Engineer: The target is an ArsR family transcriptional regulator from Nocardioidaceae, possibly a single domain of it: MHDPEHQRAADFFRTLGHPTRMRILELLAVRDHAVHEMLEALDAEPSNLSHQLAVLRRAGLVASRRQDGEVVYSATVPEASKLVAAARAIVGDLSGRGRA

The starting design is a 94-residue minibinder: MRRRLSPRGRRRRLRRLLRKFRRLMRRNKGRARRYIARIEGEFNEEAVLNFPMDFFMEFFLDVAKEEMPDFDEDELTDEEIKELYKEFKKIMLE

Here is the predicted structure of the unmutated complex.
């Protein structure tokens, strides 16, 4: 069974389904970041960060620009970080139910 | 999904990836050069050598998605990305 609308939504969730991509969206929801700032904040390997940023950019969730010799990223859909926050809250609730 | 490969297996995989990559980039060489010029202000050796990996990755993923629809970007390793970036610059200067 193939449903294009649900397939597009599934692809979108697949884009969000990476820990580094979630952290990037959270950082950029606060303000724009240069790549070097994100490398430090995420303690990330440079080629991996470039990769994850490009995936997010391809999905339309971030934009890049060259500024004063640096590459700077911004959130184009700041609401995506709210979806990340909701997922974290749900996961937290599910884990809490298991503690009893 | 794919686990670690032996050093020989990793080298073989990289060779296959580079072969496909060269074909893709040569087919899109004019487009790549125009993109570099747009980002860096002009196309020349310095612009190519200083072209940020982040912009390379954005270009590569766009082109790969268009021409290789089964391409799984999540399967690329950091080592493979570094080698593709190096090869990209070599091709642009040919």
């Amino acid at each position: 069974m193939h449903d294009p609308e649900h397939q597009r939504a599934a692809d979108f969730f697949r884009t969000l389904g990476h820990p580094t991509r979630m952290r990037i969206l959270e950082l950029l929801a606060v303000r724009d970041h240069a790549v070097h700032e994100m490398l430090e904040a995420l303690d990330a390997e440079p080629s991996n960060l470039s990769h994850q940023l490009a995936v997010l950019r391809r999905a339309g969730l971030v934009a890049s620009r060259r500024q004063d010799g640096e590459v700077v990223y911004s959130a184009t859909v700041p609401e995506a970080s709210k979806l990340v926050a909701a997922a974290r809250a749900i996961v937290g609730d599910l884990s809490g139910r298991g503690r009893a | 999904m794919r686990r670690r490969l032996s050093p020989r297996g990793r080298r073989r995989r990289l060779r296959r990836l580079l072969r496909k990559f060269r074909r893709l980039m040569r087919r899109n060489k004019g487009r790549a050069r125009r993109y570099i010029a747009r980002i860096e202000g002009e196309f020349n050796e310095e612009a190519v050598l200083n072209f940020p990996m982040d912009f390379f990755m954005e270009f590569f993923l766009d082109v790969a998605k268009e021409e290789m629809p089964d391409f799984d970007e999540d399967e690329l390793t950091d080592e493979e990305i570094k080698e593709l970036y190096k090869e990209f610059k070599k091709i642009m200067l040919e």

Where does it sit?

Analyst: All the structures and binding outcomes here are computed, and none is measured. The binder's helix 3 lies against the target's helical residues S47, S50, H51, A54, V55, R57 and R58, and reaches the strand residues S64, R65, R66, V71 and Y73. Binder helix 1 also meets R66, a binder loop passes the target's H51, V55 and R21, and helix 4 sits by the target's E45, S47 and N48.

Engineer: Each design is compared with the parent sequence, the best so far. Take F to E at position 55 in helix 3, where the ring rests on the target's S64, R65, R66 and V71. Is this variant predicted to bind worse?

Analyst: Yes, far worse, and the model finds no reliable placement for the binder. Glutamate might seem suited to the nearby arginines, but it probably cannot replace a flat ring covering valine and the nonpolar stems of those side chains.

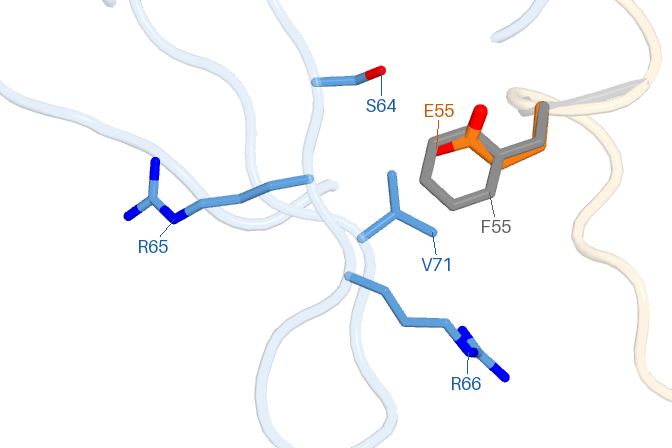
F to E at position 55, overlaid on the parent's pose near target S64, R65, R66 and V71, with the old side chain gray, the new one orange and target residues blue. Only one of the repeated predictions is pictured each time, with dashes for its possible hydrogen bonds; the text follows the consensus of the predictions, so the two can differ.

Engineer: M53, also in helix 3, lies against the target's S47 and S50. Is predicted binding gained or reduced with M to F at position 53?

Analyst: Sharply reduced, with no dependable bound structure. Methionine is slim and flexible, so a rigid ring may not fit against these small serines on the target's helix.

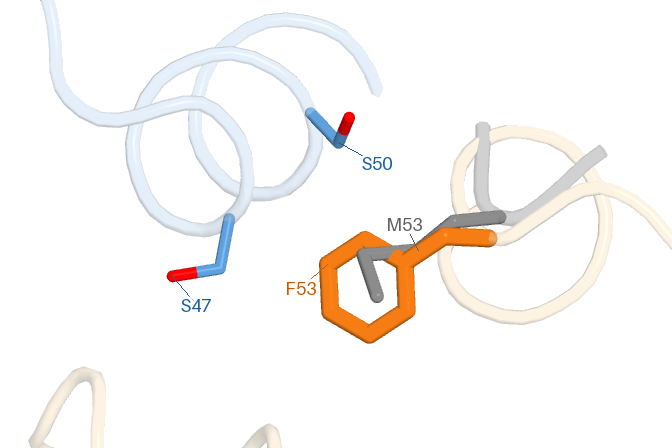
M to F at position 53, with target S47 and S50.

Engineer: The binder's loop residue E73 touches the target's V55 and makes a backbone hydrogen bond with H51. Should E to T at position 73 go into affinity maturation?

Analyst: No, it is predicted to undermine binding badly, and the complex becomes uncertain. Threonine is shorter, uncharged and branched near the backbone, any of which could disturb how this loop meets the target.

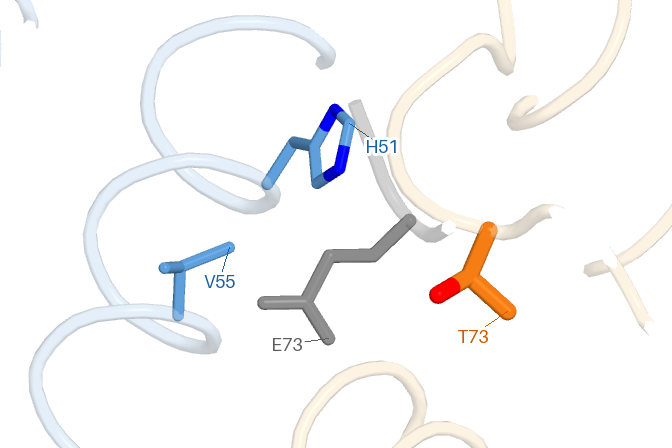
E to T at position 73, superimposed on the parent's pose beside target H51 and V55.

Engineer: L76, in the same loop, only grazes the target's H51. How does L to E at position 76 rate: helps, hurts or neutral?

Analyst: It hurts greatly in the prediction, leaving no trustworthy pose. So light a contact does not explain that. Perhaps leucine anchors the loop within the binder, which a charged residue would do poorly.

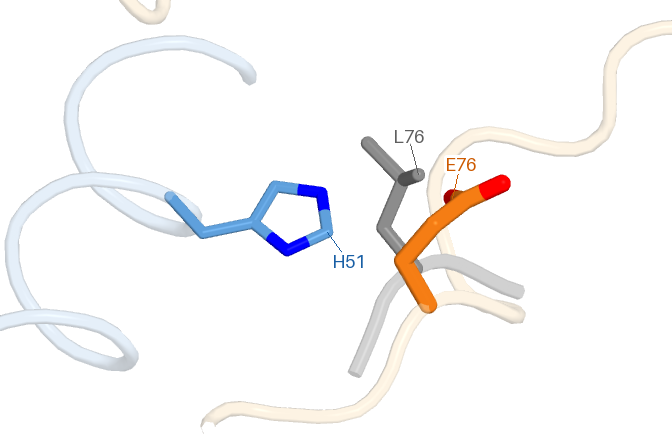
L to E at position 76, with target H51.

Engineer: In helix 4, I81 sits against the target's S47 and H51. Would you expect I to V at position 81 to loosen the binder's hold?

Analyst: No, the modelled hold tightens. Valine keeps both contacts, and the binder's D78 gains a backbone hydrogen bond with target S47. Losing a methyl group may let helix 4 settle closer, although binder K65 also comes near the like-charged target R58. V81 joins the parent sequence.

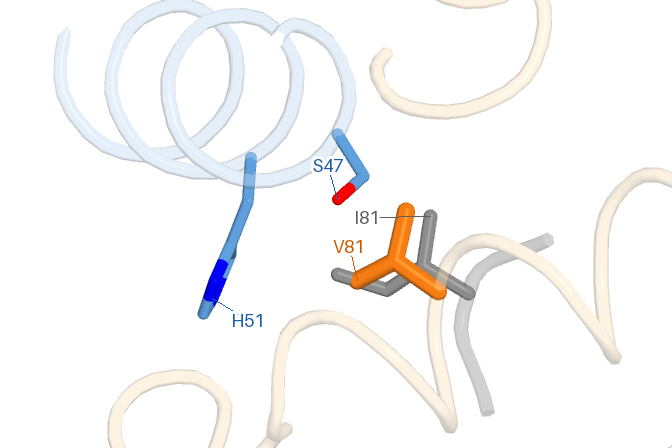
I to V at position 81, with target S47 and H51.

Engineer: In this parent, F55 covers the target's R65, R66 and V71. With F to L at position 55, is the design expected to bind worse?

Analyst: Yes, much worse. Leucine reaches only V71. Among other shifts, binder P52 loses target R66 and binder E58 loses target A54, while binder D62 gains packing on R58. Taken with the glutamate result, this suggests that the strand surface needs the breadth of the ring, and that being hydrophobic is not enough.

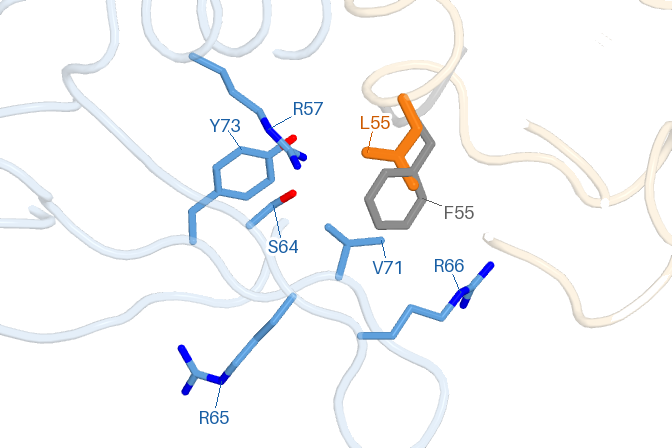
F to L at position 55, with target R57, S64, R65, R66, V71 and Y73.

Engineer: G30 in helix 1 has no consistent contact with the target. Does G to R at position 30 bring a gain or a reduction?

Analyst: Neither, as predicted binding is about the same. Arginine makes no lasting contact either, presumably because the position lies away from the interface. The parent keeps its glycine.

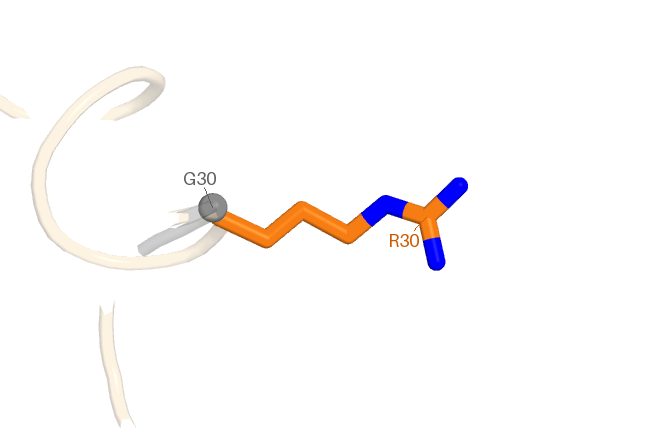
G to R at position 30, with no target residue near enough to be drawn.

Engineer: The binder's V81 touches target S47 and H51. Does V to L at position 81 belong in affinity maturation?

Analyst: No, it looks severely damaging to computed binding, and no clear docking emerges. Leucine has the same atoms as the original isoleucine, so shape probably matters as well as size. Valine and isoleucine branch at the first side-chain carbon, whereas leucine branches farther out, where it may crowd the target.

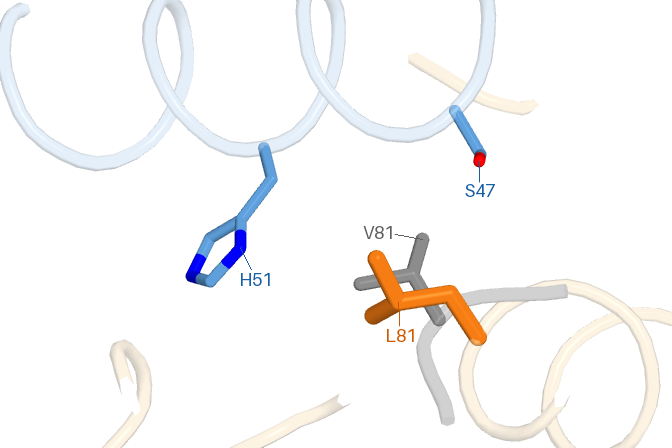
V to L at position 81, with target S47 and H51.

Engineer: Rate E to I at position 73, the loop residue that hydrogen-bonds through the backbone with target H51 and leans on V55.

Analyst: It is predicted to hurt a great deal, and the binder's placement is unresolved. A hydrophobic side chain beside valine sounds reasonable, but isoleucine shares threonine's early branching and lack of charge, and either could be the problem.

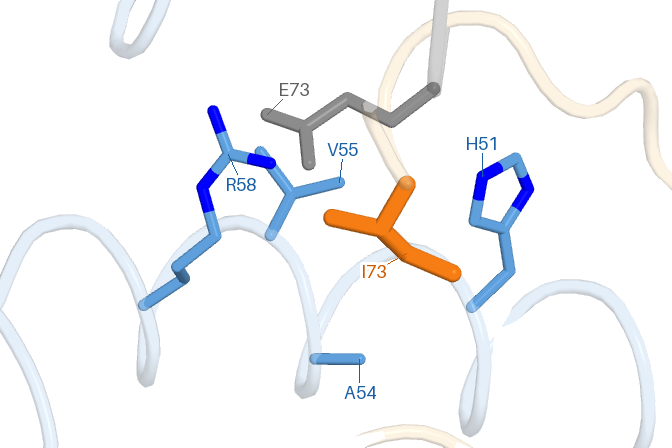
E to I at position 73, with target H51, A54, V55 and R58.

Engineer: D78 in helix 4 touches and hydrogen-bonds to the target's N48, and has that backbone bond with S47. Would D to Y at position 78 loosen the hold?

Analyst: Yes, the predicted hold is much looser. Yet tyrosine keeps those interactions and adds packing on target E45, and binder K65 is no longer close to R58. The contacts do not account for the loss. One possibility is that aspartate's negative charge stabilizes the start of helix 4.

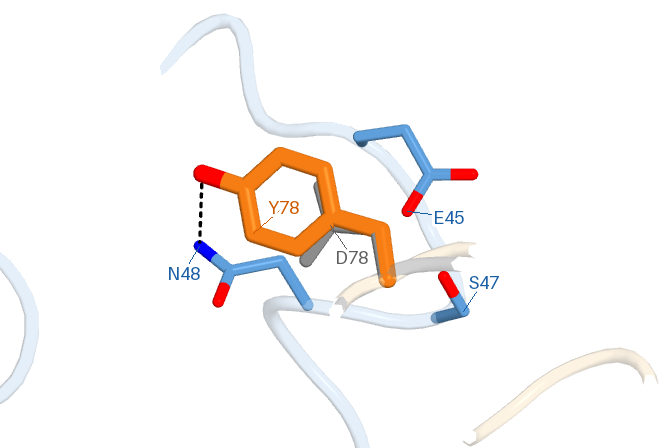
D to Y at position 78, with target E45, S47 and N48.

Engineer: I39 in helix 1 just brushes the target's R66. Is binding modelled as worse with I to E at position 39?

Analyst: Yes, by a wide margin. Glutamate also only brushes R66 and forms no salt bridge. Binder F55 loses target R65 and R66, and binder D54 swaps its hydrogen bond from target S50 to Y73. Isoleucine may support the binder's own packing and so help position the F55 ring.

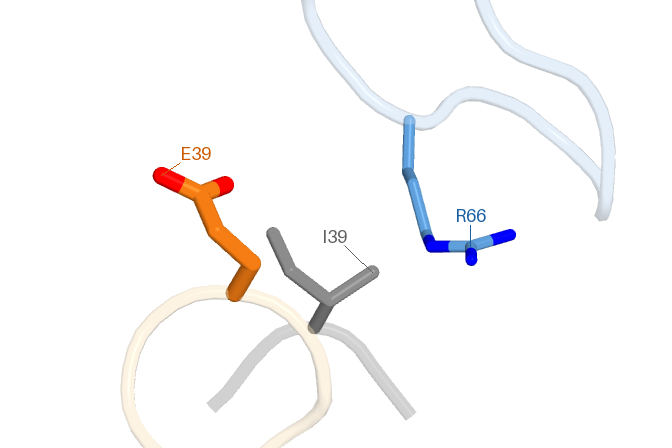
I to E at position 39, with target R66.

Engineer: Consider M to W at position 53, where methionine meets target S47 and S50. Is binding gained or reduced?

Analyst: Heavily reduced in the model, which cannot settle on a complex. Tryptophan is bulkier still than phenylalanine, and the two results together suggest too little room here for an aromatic ring.

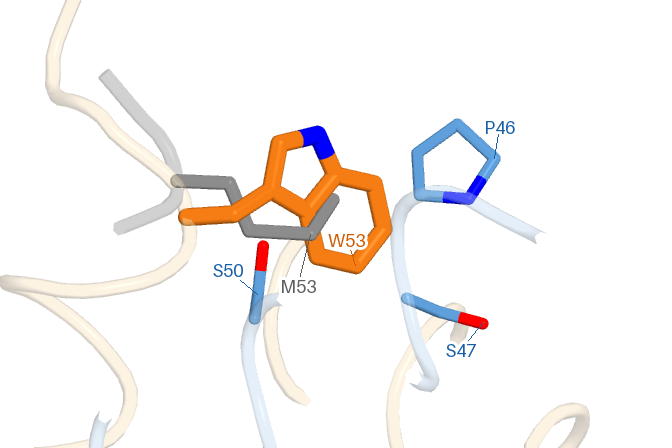
M to W at position 53, with target P46, S47 and S50.

Engineer: Should E to R at position 73 go into affinity maturation? The glutamate it replaces lies against target H51 and V55.

Analyst: No, the prediction is a steep loss of binding, without a credible pose. Arginine is long and has no early branch, so branching alone cannot explain the losses here. It also brings positive charge toward an arginine-rich target surface.

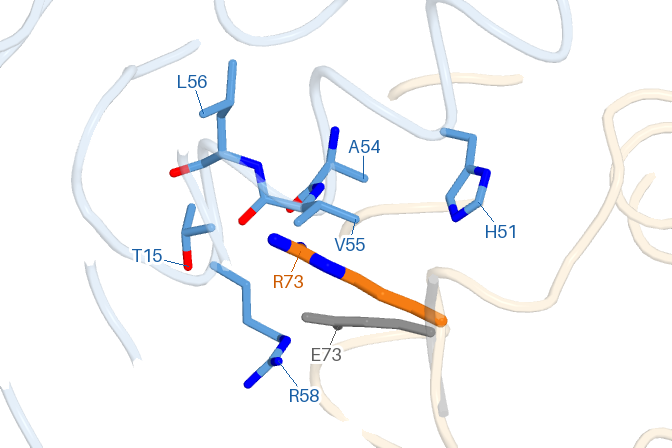
E to R at position 73, placed on the parent's pose with target T15, H51, A54, V55, L56 and R58.

Engineer: At that same contact with target H51 and V55, does E to Y at position 73 help, hurt or make no difference?

Analyst: It hurts predicted binding considerably, again with the bound arrangement in doubt. Threonine, isoleucine, arginine and tyrosine differ widely, but all remove the negative charge. That charge may suit this basic surface or stabilize the loop, though glutamate shows no salt bridge with the target to confirm the idea.

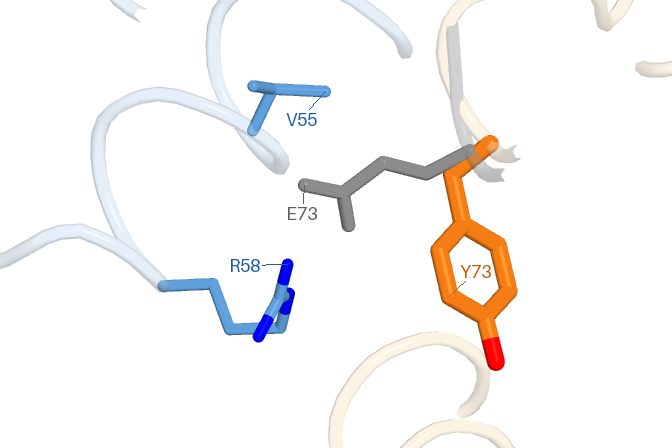
E to Y at position 73, laid over the parent's pose near target V55 and R58.

Engineer: E40 in helix 1 forms a salt bridge with the target's R66. Would you expect E to Q at position 40 to weaken the grip?

Analyst: Yes, the computed grip is far weaker. Glutamine still hydrogen-bonds to R66, but binder P52 loses that arginine and binder F55 loses target R65. Binder D54 trades target S50 for Y73 as its hydrogen-bond partner, and binder E58 gains packing on R58. Since glutamine is nearly the same shape, the charge probably matters, perhaps by holding R66 in place.

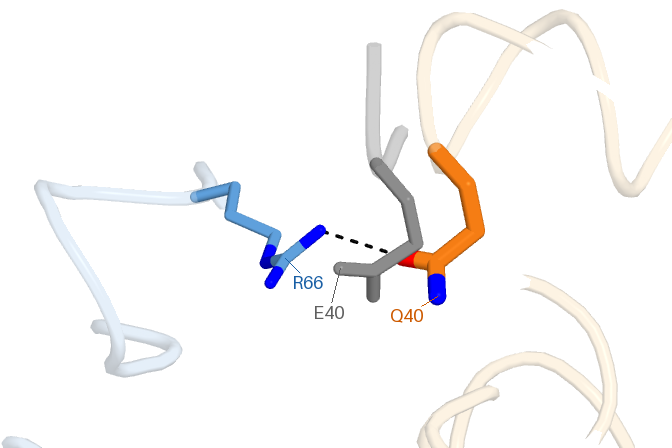
E to Q at position 40, with target R66.

Engineer: D54 in helix 3 sits against the target's V35, S50 and Y73, and hydrogen-bonds to S50. Is D to T at position 54 predicted to bind worse?

Analyst: No, better. Threonine keeps the packing on those residues without the hydrogen bond, and binder K65 is no longer near target R58. Aspartate is costly to shield from water beside valine and tyrosine, so a neutral residue with a methyl group probably suits this patch better. T54 is carried forward.

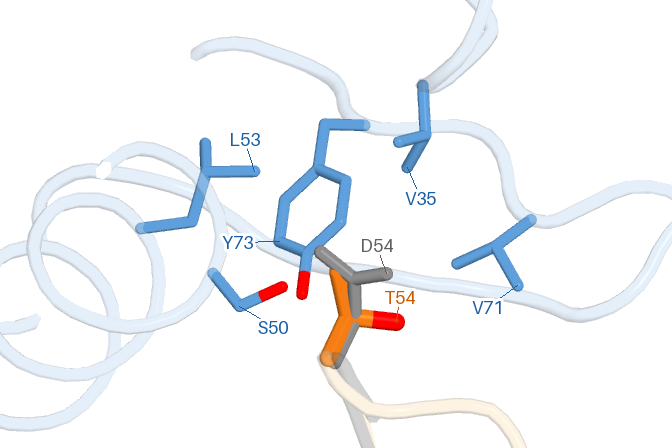
D to T at position 54, with target V35, S50, L53, V71 and Y73.

Engineer: Which design is best overall?

Analyst: The one combining I to V at position 81 with D to T at position 54. It is predicted to bind far better than the starting design, with a confidently modelled interface. Its sequence is: MRRRLSPRGRRRRLRRLLRKFRRLMRRNKGRARRYIARIEGEFNEEAVLNFPMTFFMEFFLDVAKEEMPDFDEDELTDEEVKELYKEFKKIMLE

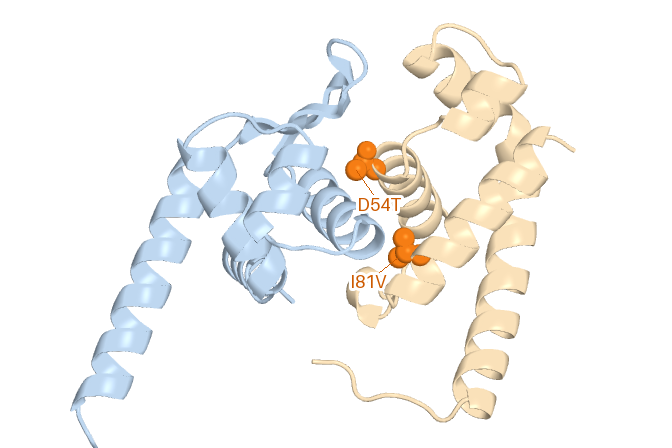
The whole final complex, with the target pale blue, the binder pale orange and the side chains that differ from the start as orange spheres.

Engineer: What does this target want from a binder?

Analyst: The predictions favor a close fit along its helix and strands, flanked by acidic residues. On the binder, that means a broad ring at 55 over target R65, R66 and V71, slim methionine at 53 against S47 and S50, small neutral threonine at 54 by V35 and Y73, and compact valine at 81 against S47 and H51. They favor keeping glutamate at 40 to pair with R66, along with E73 and D78.

The binder's M57 and L61 add packing, while E58, D62 and D74 form salt bridges with the target's R57, R58 and R21, although no substitution tests these positions.

The predictions disfavor aromatic rings at 53 and 78, leucine at 55 or 81, and loss of the negative charge at 40 or 73. They also disfavor glutamate in place of F55, I39 or L76, even though I39 and L76 hardly touch the target.